The binder covered a surface made mostly of loops, with a few strand residues, on TrmO, the tRNA (N6-threonylcarbamoyladenosine(37)-N6)-methyltransferase from Rhodobacterales. It was a 94-residue minibinder that made most of its contacts through its third helix. All structures and effects on binding described here came from computation, not experiment.

Target sequence: MLDKPLKDSEIATDIAVPRDATLGFVGHVETPWTRREDCPKQGRHDGPDCAIVLTPPWDAALAGIERFETLEVYLWFHLARRDLLVIDPSHGGGPRGVFALRSPVRPNPIAVSTVKLVARQGNRLIVRGLEAVNGTPLIDLKPGRCPRS

Starting binder: MEREEAARRLAEILRDVLGEEVYQKLNAILSAPVYDPGYIQFYNIAQSYYYPMKRGNEKAKRQFAQELAKLLGIDPNDEEAIEKIVEAVEEVLR

In silico complex, binder last:
């Protein structure tokens, strides 16, 4: 597939993102979507069951996770482009710098989803609310934030 | 060009310039399940450098070649191998 040309309002860099550090991927997700365009634009807690699969020995770090109704899931969108600095989203609002957006199209393609924790099955968490393609690598998990009553 | 088509074309060119063993290693990575560490690392490396390389960034081409070499078990300091990988990338991107 040939690359689409940039819109006039978009800015890309010719400079590759520095690789000052390395990430250890501690798992991956299993979702029903094989292509990004098939993914929901944002995850829904009434959507399909997905799984977060922890790679041993990192599954031991799940101890105590079941007490939380929601989790923040940190994913690395390894298939996203990383050269754009300003994008012009098709749904409006005008051009914005990628740091003013939540898009995984950014220098470090970190995506954060808040998901409902449905169940734990060993090294697998059953969740709802992911919007990533199947196989997307997992960076980290944190308990979801609870609003104060 | 689709990501998969570009990667397979790269593998074919590398067969010609670096030999069958290199081809088989890259082909195995590209055929692995999508959660396989090698598959993920190949595309993580590719997406780190693809657009700068396509726009002519020579440093990015060399950096890609060195990281790909490590993934394929080639010494990233082997200048002749790195030059062959850069030339293969340039052919894919042409």
């Amino acid at each position: 597939m040939l690359d689409k040309p940039l819109k006039d309002s978009e800015i890309a860099t010719d400079i590759a993102v520095p690789r000052d550090a390395t990430l250890g991927f501690v798992g991956h997700v299993e979702t029903p979507w094989t292509r990004r365009e098939d993914c929901p634009k944002q995850g829904r807690h009434d959507g399909p069951d997905c799984a977060i699969v922890l790679t041993p020995p990192w599954d031991a770090a799940l101890a105590g996770i079941e007490r939380f109704e929601t989790l923040e899931v940190y994913l690395w969108f390894h298939l996203a482009r990383r050269d754009l600095l300003v994008i012009d989203p098709s749904h409006g609002g005008g051009p914005r710098g990628v740091f003013a957006l939540r898009s995984p199209v950014r220098p470090n393609p970190i995506a954060v989803s808040t998901v409902k924790l449905v169940a734990r099955q060993g090294n697998r968490l059953i969740v709802r609310g992911l919007e990533a393609v199947n196989g997307t690598p997992l960076i980290d998990l944190k308990p979801g934030r609870c609003p104060r009553s | 060009m689709e990501r998969e088509e570009a990667a397979r074309r790269l593998a074919e060119i590398l067969r010609d310039v670096l030999g069958e063993e290199v081809y088989q290693k890259l082909n195995a990575i590209l055929s692995a399940p999508v959660y396989d560490p090698g598959y993920i690392q190949f595309y993580n490396i590719a997406q780190s450098y693809y657009y700068p390389m396509k726009r002519g960034n020579e440093k990015a081409k060399r950096q890609f070649a060195q990281e790909l070499a490590k993934l394929l078990g080639i010494d990233p300091n082997d200048e002749e191998a790195i030059e062959k990988i850069v030339e293969a990338v340039e052919e894919v991107l042409r």

## Variant 1: I40K

The binder's I40, in helix 3, rested against the target's F25, H78 and P137. Following I40K, the complex showed greatly impaired predicted binding, and the swap was dropped. The binder could no longer be placed reliably, perhaps because this largely nonpolar patch offered a charged amine little in exchange for its water.

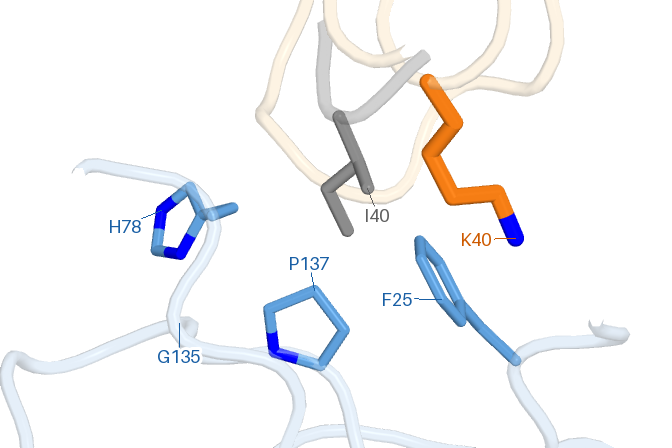
I40K near target F25, H78 and P137, with the old side chain in gray, the new one in orange and target residues in blue. Here and below, any dashes link polar atoms that lie close in one sampled model; the discussion ignores those that don't recur across predictions.

## Variant 2: R3M+K54Y+N57K

Binder R3 and N57 hydrogen-bonded to the target backbone at L79 and D14, respectively, while K54 grazed target D3. The combination presumably made the binder far inferior to the starting design, which was retained. No dependable pose emerged. Losing those hydrogen bonds may have mattered, but no single swap can be blamed.

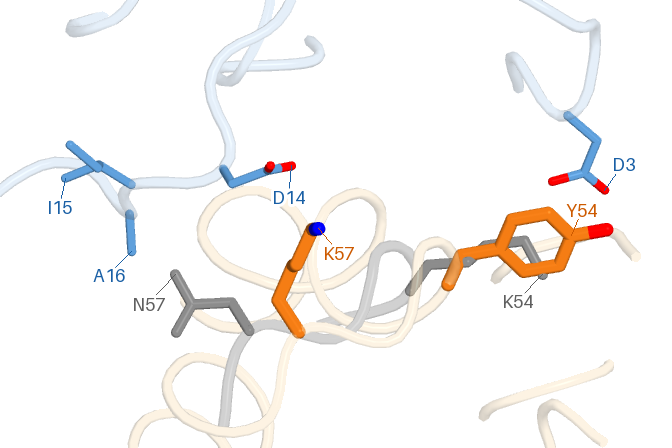
N57K and K54Y beside target D3, D14, I15 and A16.

## Variant 3: E2S+D16E+I74L

Binder E2 brushed the target's M1, while D16 and I74 had no lasting contact with the target. Against the starting design, these swaps were predicted to give a better binder, and all were carried forward. S2 settled against target M1, and the binder's own M1 formed a backbone-to-backbone hydrogen bond with target L2. Closer pairing of the N-termini could explain the gain, though no swap was tested alone.

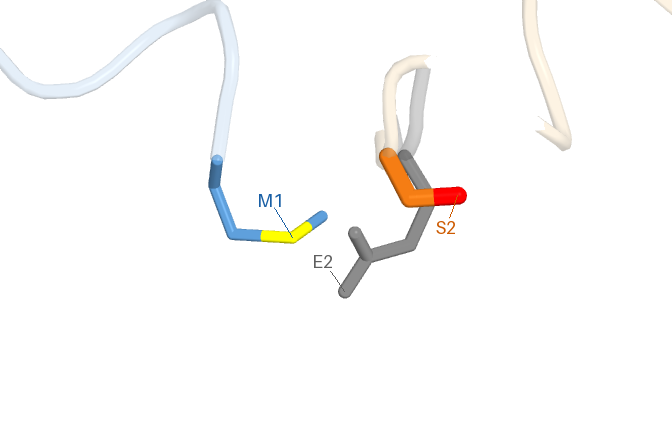
E2S next to the target's M1.

## Variant 4: Y43L

Y43, in binder helix 3, lay against target L79. Following Y43L, modelled binding fell sharply, so tyrosine stayed. Leucine only skimmed target H78 and L79, and the binder's N-terminus lost contacts with target M1 and L2. The shorter, branched side chain probably could not replace the ring's broad face.

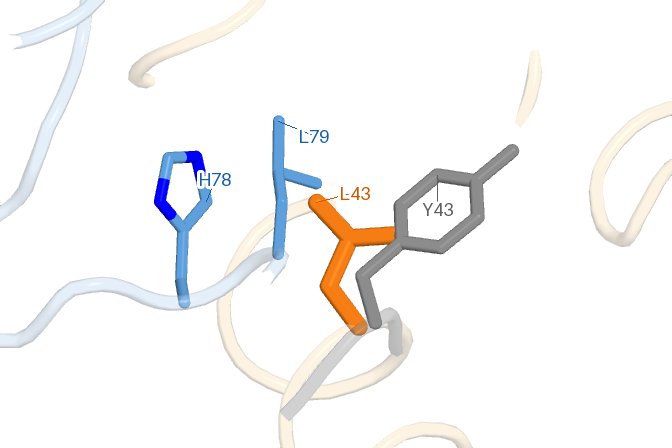
Y43L alongside target H78 and L79.

## Variant 5: S48A+Y50M+N57V

These binder residues all made hydrogen bonds: S48 to target R19 and R82, Y50 to D3, and N57 to the D14 backbone. Y50 also touched target L2. In predicted binding, the variant was inferior to the best design so far and was set aside. The replacements kept some contact, but those hydrogen bonds disappeared, along with N-terminal contacts. A salt bridge gained between binder R55 and target D14 apparently did not compensate.

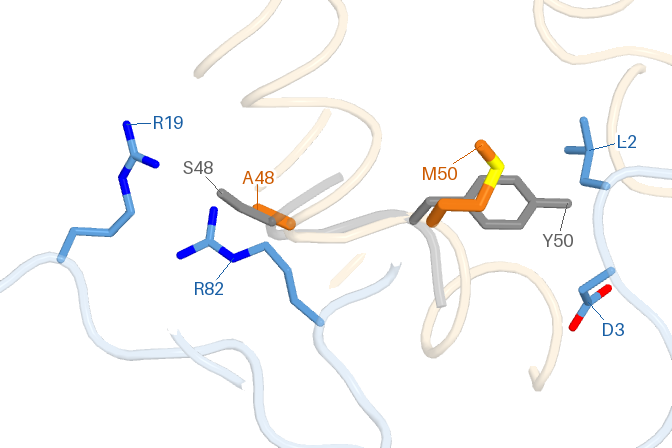
S48A and Y50M with target L2, D3, R19 and R82.

## Variant 6: I40Y

Tyrosine replaced the binder isoleucine that faced target F25, H78 and P137. Against the best design so far, I40Y was predicted to leave a much poorer binder and was not kept. The ring touched F25 and P137 and hydrogen-bonded to the target's G135 backbone, and binder Q47 gained hydrogen bonds too. Yet N-terminal contacts were lost, suggesting that accommodating the extra bulk shifted the binder.

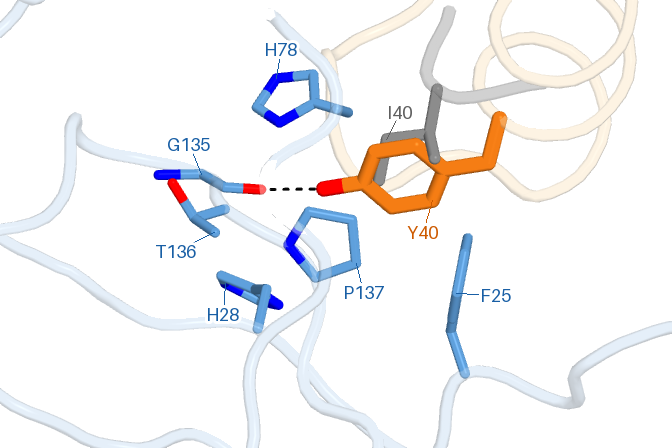
I40Y among target F25, H78, G135 and P137.

## Variant 7: S2D+I40A+S48T

Binder S2 touched target M1, I40 occupied the patch around F25, and S48 bonded to target R19 and R82. Following these swaps, computed binding was about unchanged, and the best design so far stood. D2 still touched M1, A40 kept F25 and H78 but lost P137, and T48 bonded only to R82. Position 40 seemed to tolerate shrinking better than added bulk or charge, although the accompanying swaps could have masked a cost.

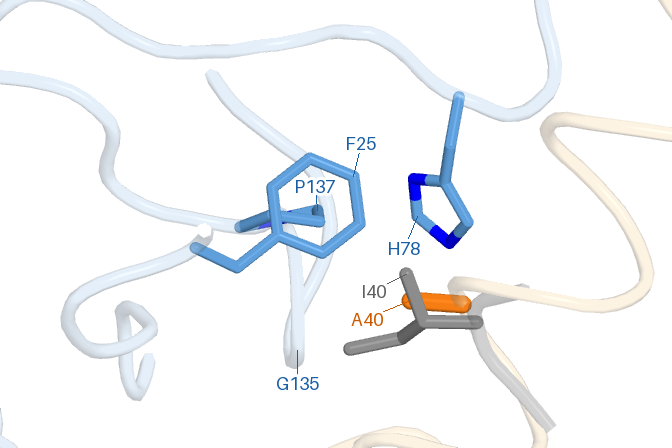
I40A facing target F25, H78 and P137.

## Variant 8: Y43M

Here methionine replaced the binder tyrosine lying on target L79. This presumably made the binder far inferior to the best design so far, and it was discarded. Methionine reached both H78 and L79, but binder R3 lost target L2 and L79, and the N-terminal backbone bond went too. Taken with Y43L, this suggested that hydrophobicity alone could not substitute for tyrosine's shape.

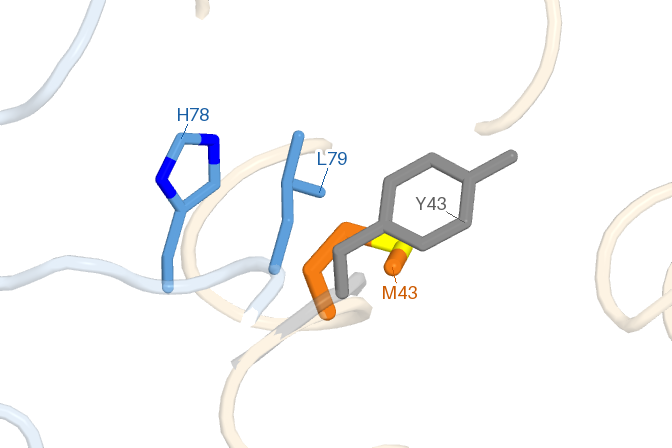
Y43M beside target H78 and L79.

## Variant 9: P52Y

P52, in binder helix 3, nestled against the target loop at D14, I15 and A16. P52Y was predicted to leave a far poorer binder, so proline remained. The variant had no trustworthy placement to inspect, but a large ring plausibly would not fit so close to the loop.

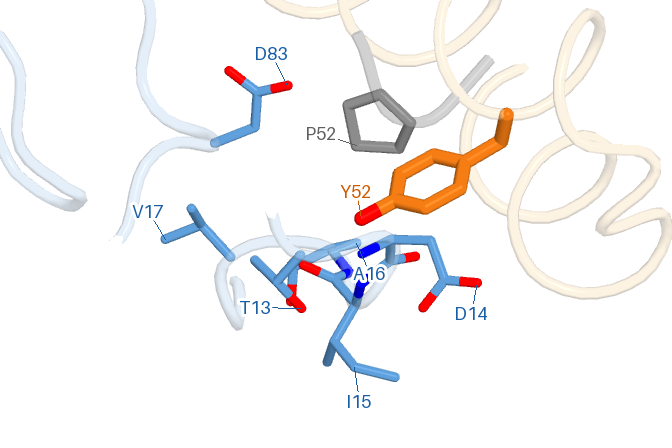
P52Y by the target's T13 to V17 stretch and D83.

## Variant 10: Y49E

Binder Y49 leaned on target A16 and R19. Following Y49E, predicted binding was severely impaired, and the swap was rejected. Glutamate hardly reached either residue, and neighbouring binder S48 lost its hydrogen bonds to R19 and R82. No salt bridge formed despite the nearby arginine; the ring may have been holding that flexible side chain in position.

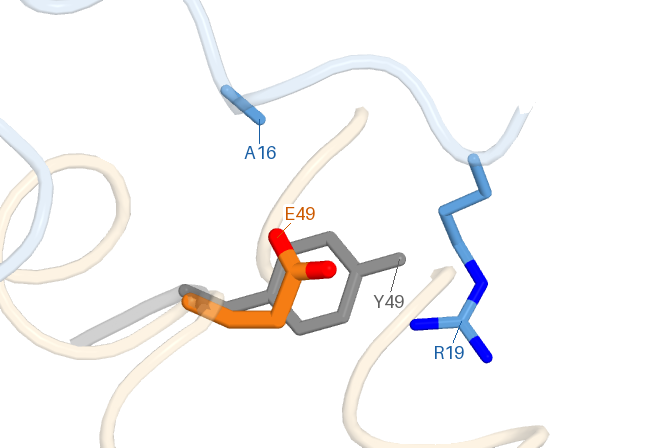
Y49E near target A16 and R19.

## Variant 11: R3K

R3, in binder helix 1, lay across target L2 and L79. In computed binding, R3K was inferior to the best design so far, so arginine stayed. Lysine made no persistent target contact, and other contacts with target M1 and L2 vanished. Since the charge was conserved, arginine's reach and flat guanidinium group were probably what counted.

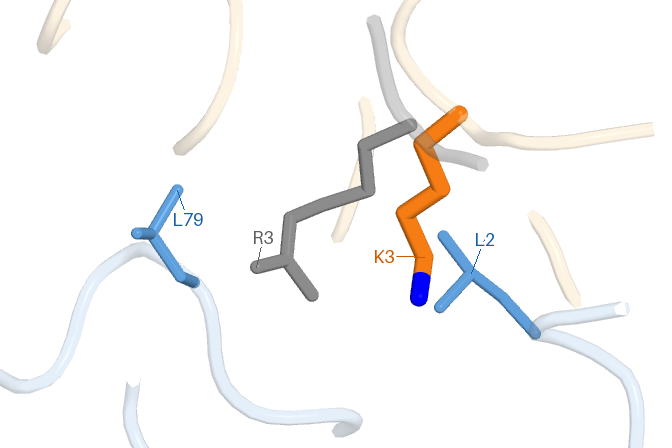
R3K with target L2 and L79.

## Variant 12: N44D

N44, in binder helix 3, hydrogen-bonded to target W76 and R82. Against the best design so far, N44D was predicted to give a better binder and was adopted. Aspartate kept the bond to W76 and formed salt bridges with target R19 and R82. It likely helped by bringing negative charge to the arginines with almost no change in shape.

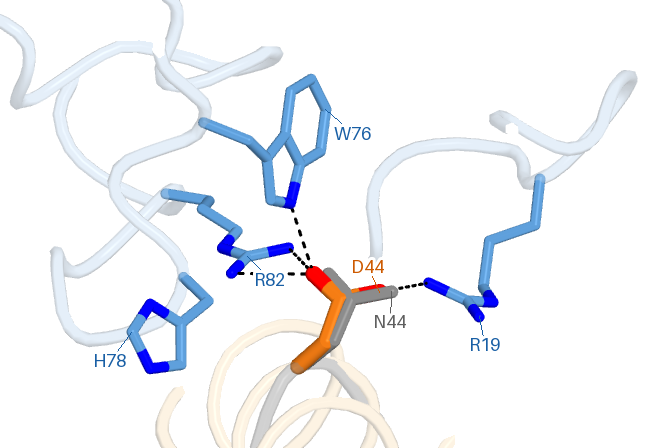
N44D among target R19, W76, H78 and R82.

## Variant 13: D44E

This swap lengthened the new binder aspartate, which engaged target R19, R82 and W76. Following D44E, modelled binding weakened, and aspartate was retained. Glutamate preserved the salt bridges but lost the hydrogen bond to W76. The extra methylene probably moved the carboxylate out of line with the indole NH.

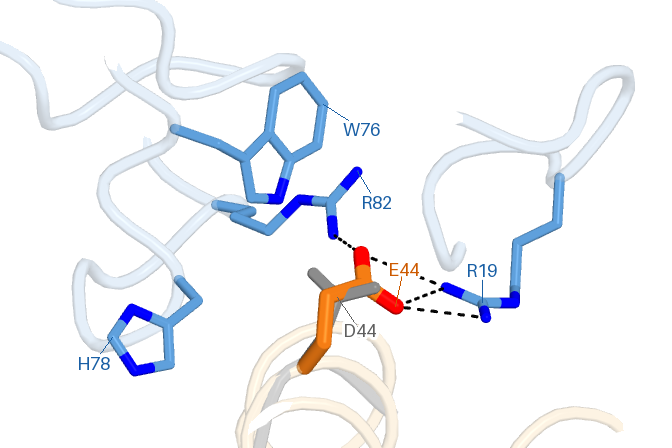
D44E among target R19, W76, H78 and R82.

## Variant 14: Q47F

In the best design so far, binder Q47 rested on target L79. Q47F presumably made the binder superior, and it was carried forward. Phenylalanine kept L79 and also reached target L2. A nonpolar ring likely suited these leucines better than a polar amide did.

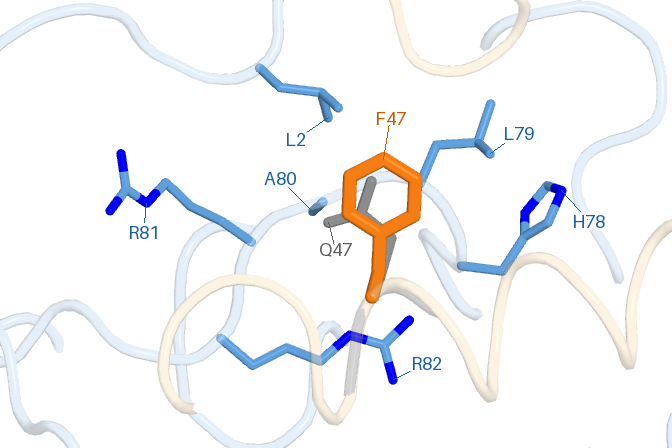
Q47F near target L2 and the H78 to R82 loop.

## Variant 15: F47Y

This swap added a hydroxyl to the binder ring spanning target L2 and L79. Binding was predicted to remain about the same, so phenylalanine stayed. Tyrosine touched the same leucines and gained no hydrogen bond, suggesting that the ring did the work.

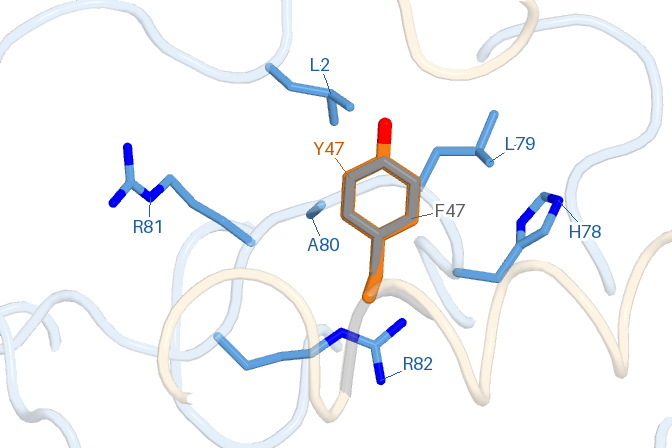
F47Y near target L2 and the H78 to R82 loop.

## Variant 16: M1Q+S2A+Y51E

Binder M1 shared a backbone hydrogen bond with target L2, and S2 lightly touched target M1 and L2. Binder Y51 bonded to the L2 backbone and lay against L2, R81 and D83. Following these swaps, predicted binding dropped steeply, and none was kept. Q1 lost hold of the target, while A2 only grazed target D3. E51 gained a salt bridge with R81 but gave up L2 and sat near the like-charged D83. Repulsion and a loosened N-terminus may both have contributed.

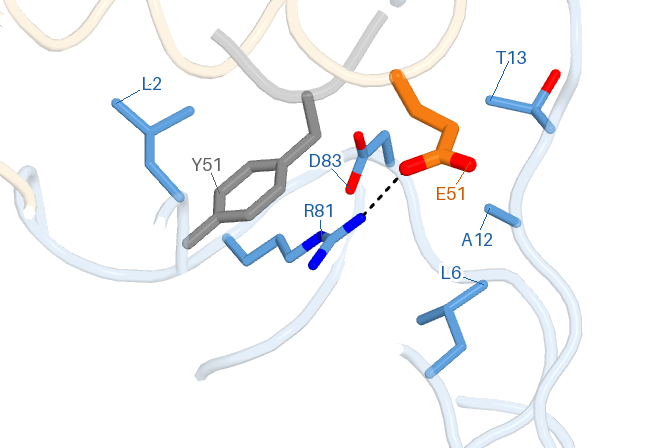
Y51E with target L2, A12, R81 and D83.

## The resulting design

The best design overall was variant 14, carrying E2S+D16E+N44D+Q47F+I74L. It was predicted to bind far better than the start, with a confidently modelled interface.

Final binder: MSREEAARRLAEILREVLGEEVYQKLNAILSAPVYDPGYIQFYDIAFSYYYPMKRGNEKAKRQFAQELAKLLGLDPNDEEAIEKIVEAVEEVLR

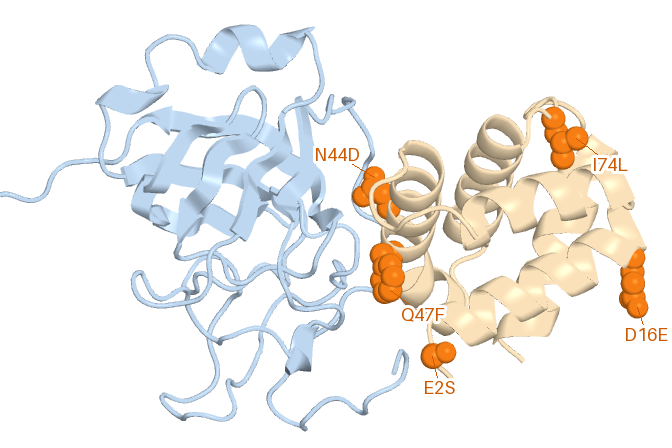
The whole final complex, with the target in pale blue, the binder in pale orange and side chains that differ from the start as orange spheres.

## What this target wants

The predictions favored an interface carried by binder helix 3. At position 44, a short acidic side chain suited target R19, R82 and W76, and at 47, either phenylalanine or tyrosine spanned target L2 and L79. They also favored keeping tyrosines at binder positions 43 and 49, proline at 52, and a modest nonpolar residue at 40. Outside that helix, arginine at 3 and backbone pairing with the target's N-terminus appeared valuable. Support for binder S48, Y50, Y51 and N57 was less direct, coming from combined swaps.

The predictions argued against lysine or tyrosine at 40, bulk at 52, aliphatic replacements at 43 and glutamate at 49. Even conservative swaps such as R3K and D44E cost predicted binding, so matching this surface's charge seemed to pay most when the side chain's length and shape also fitted.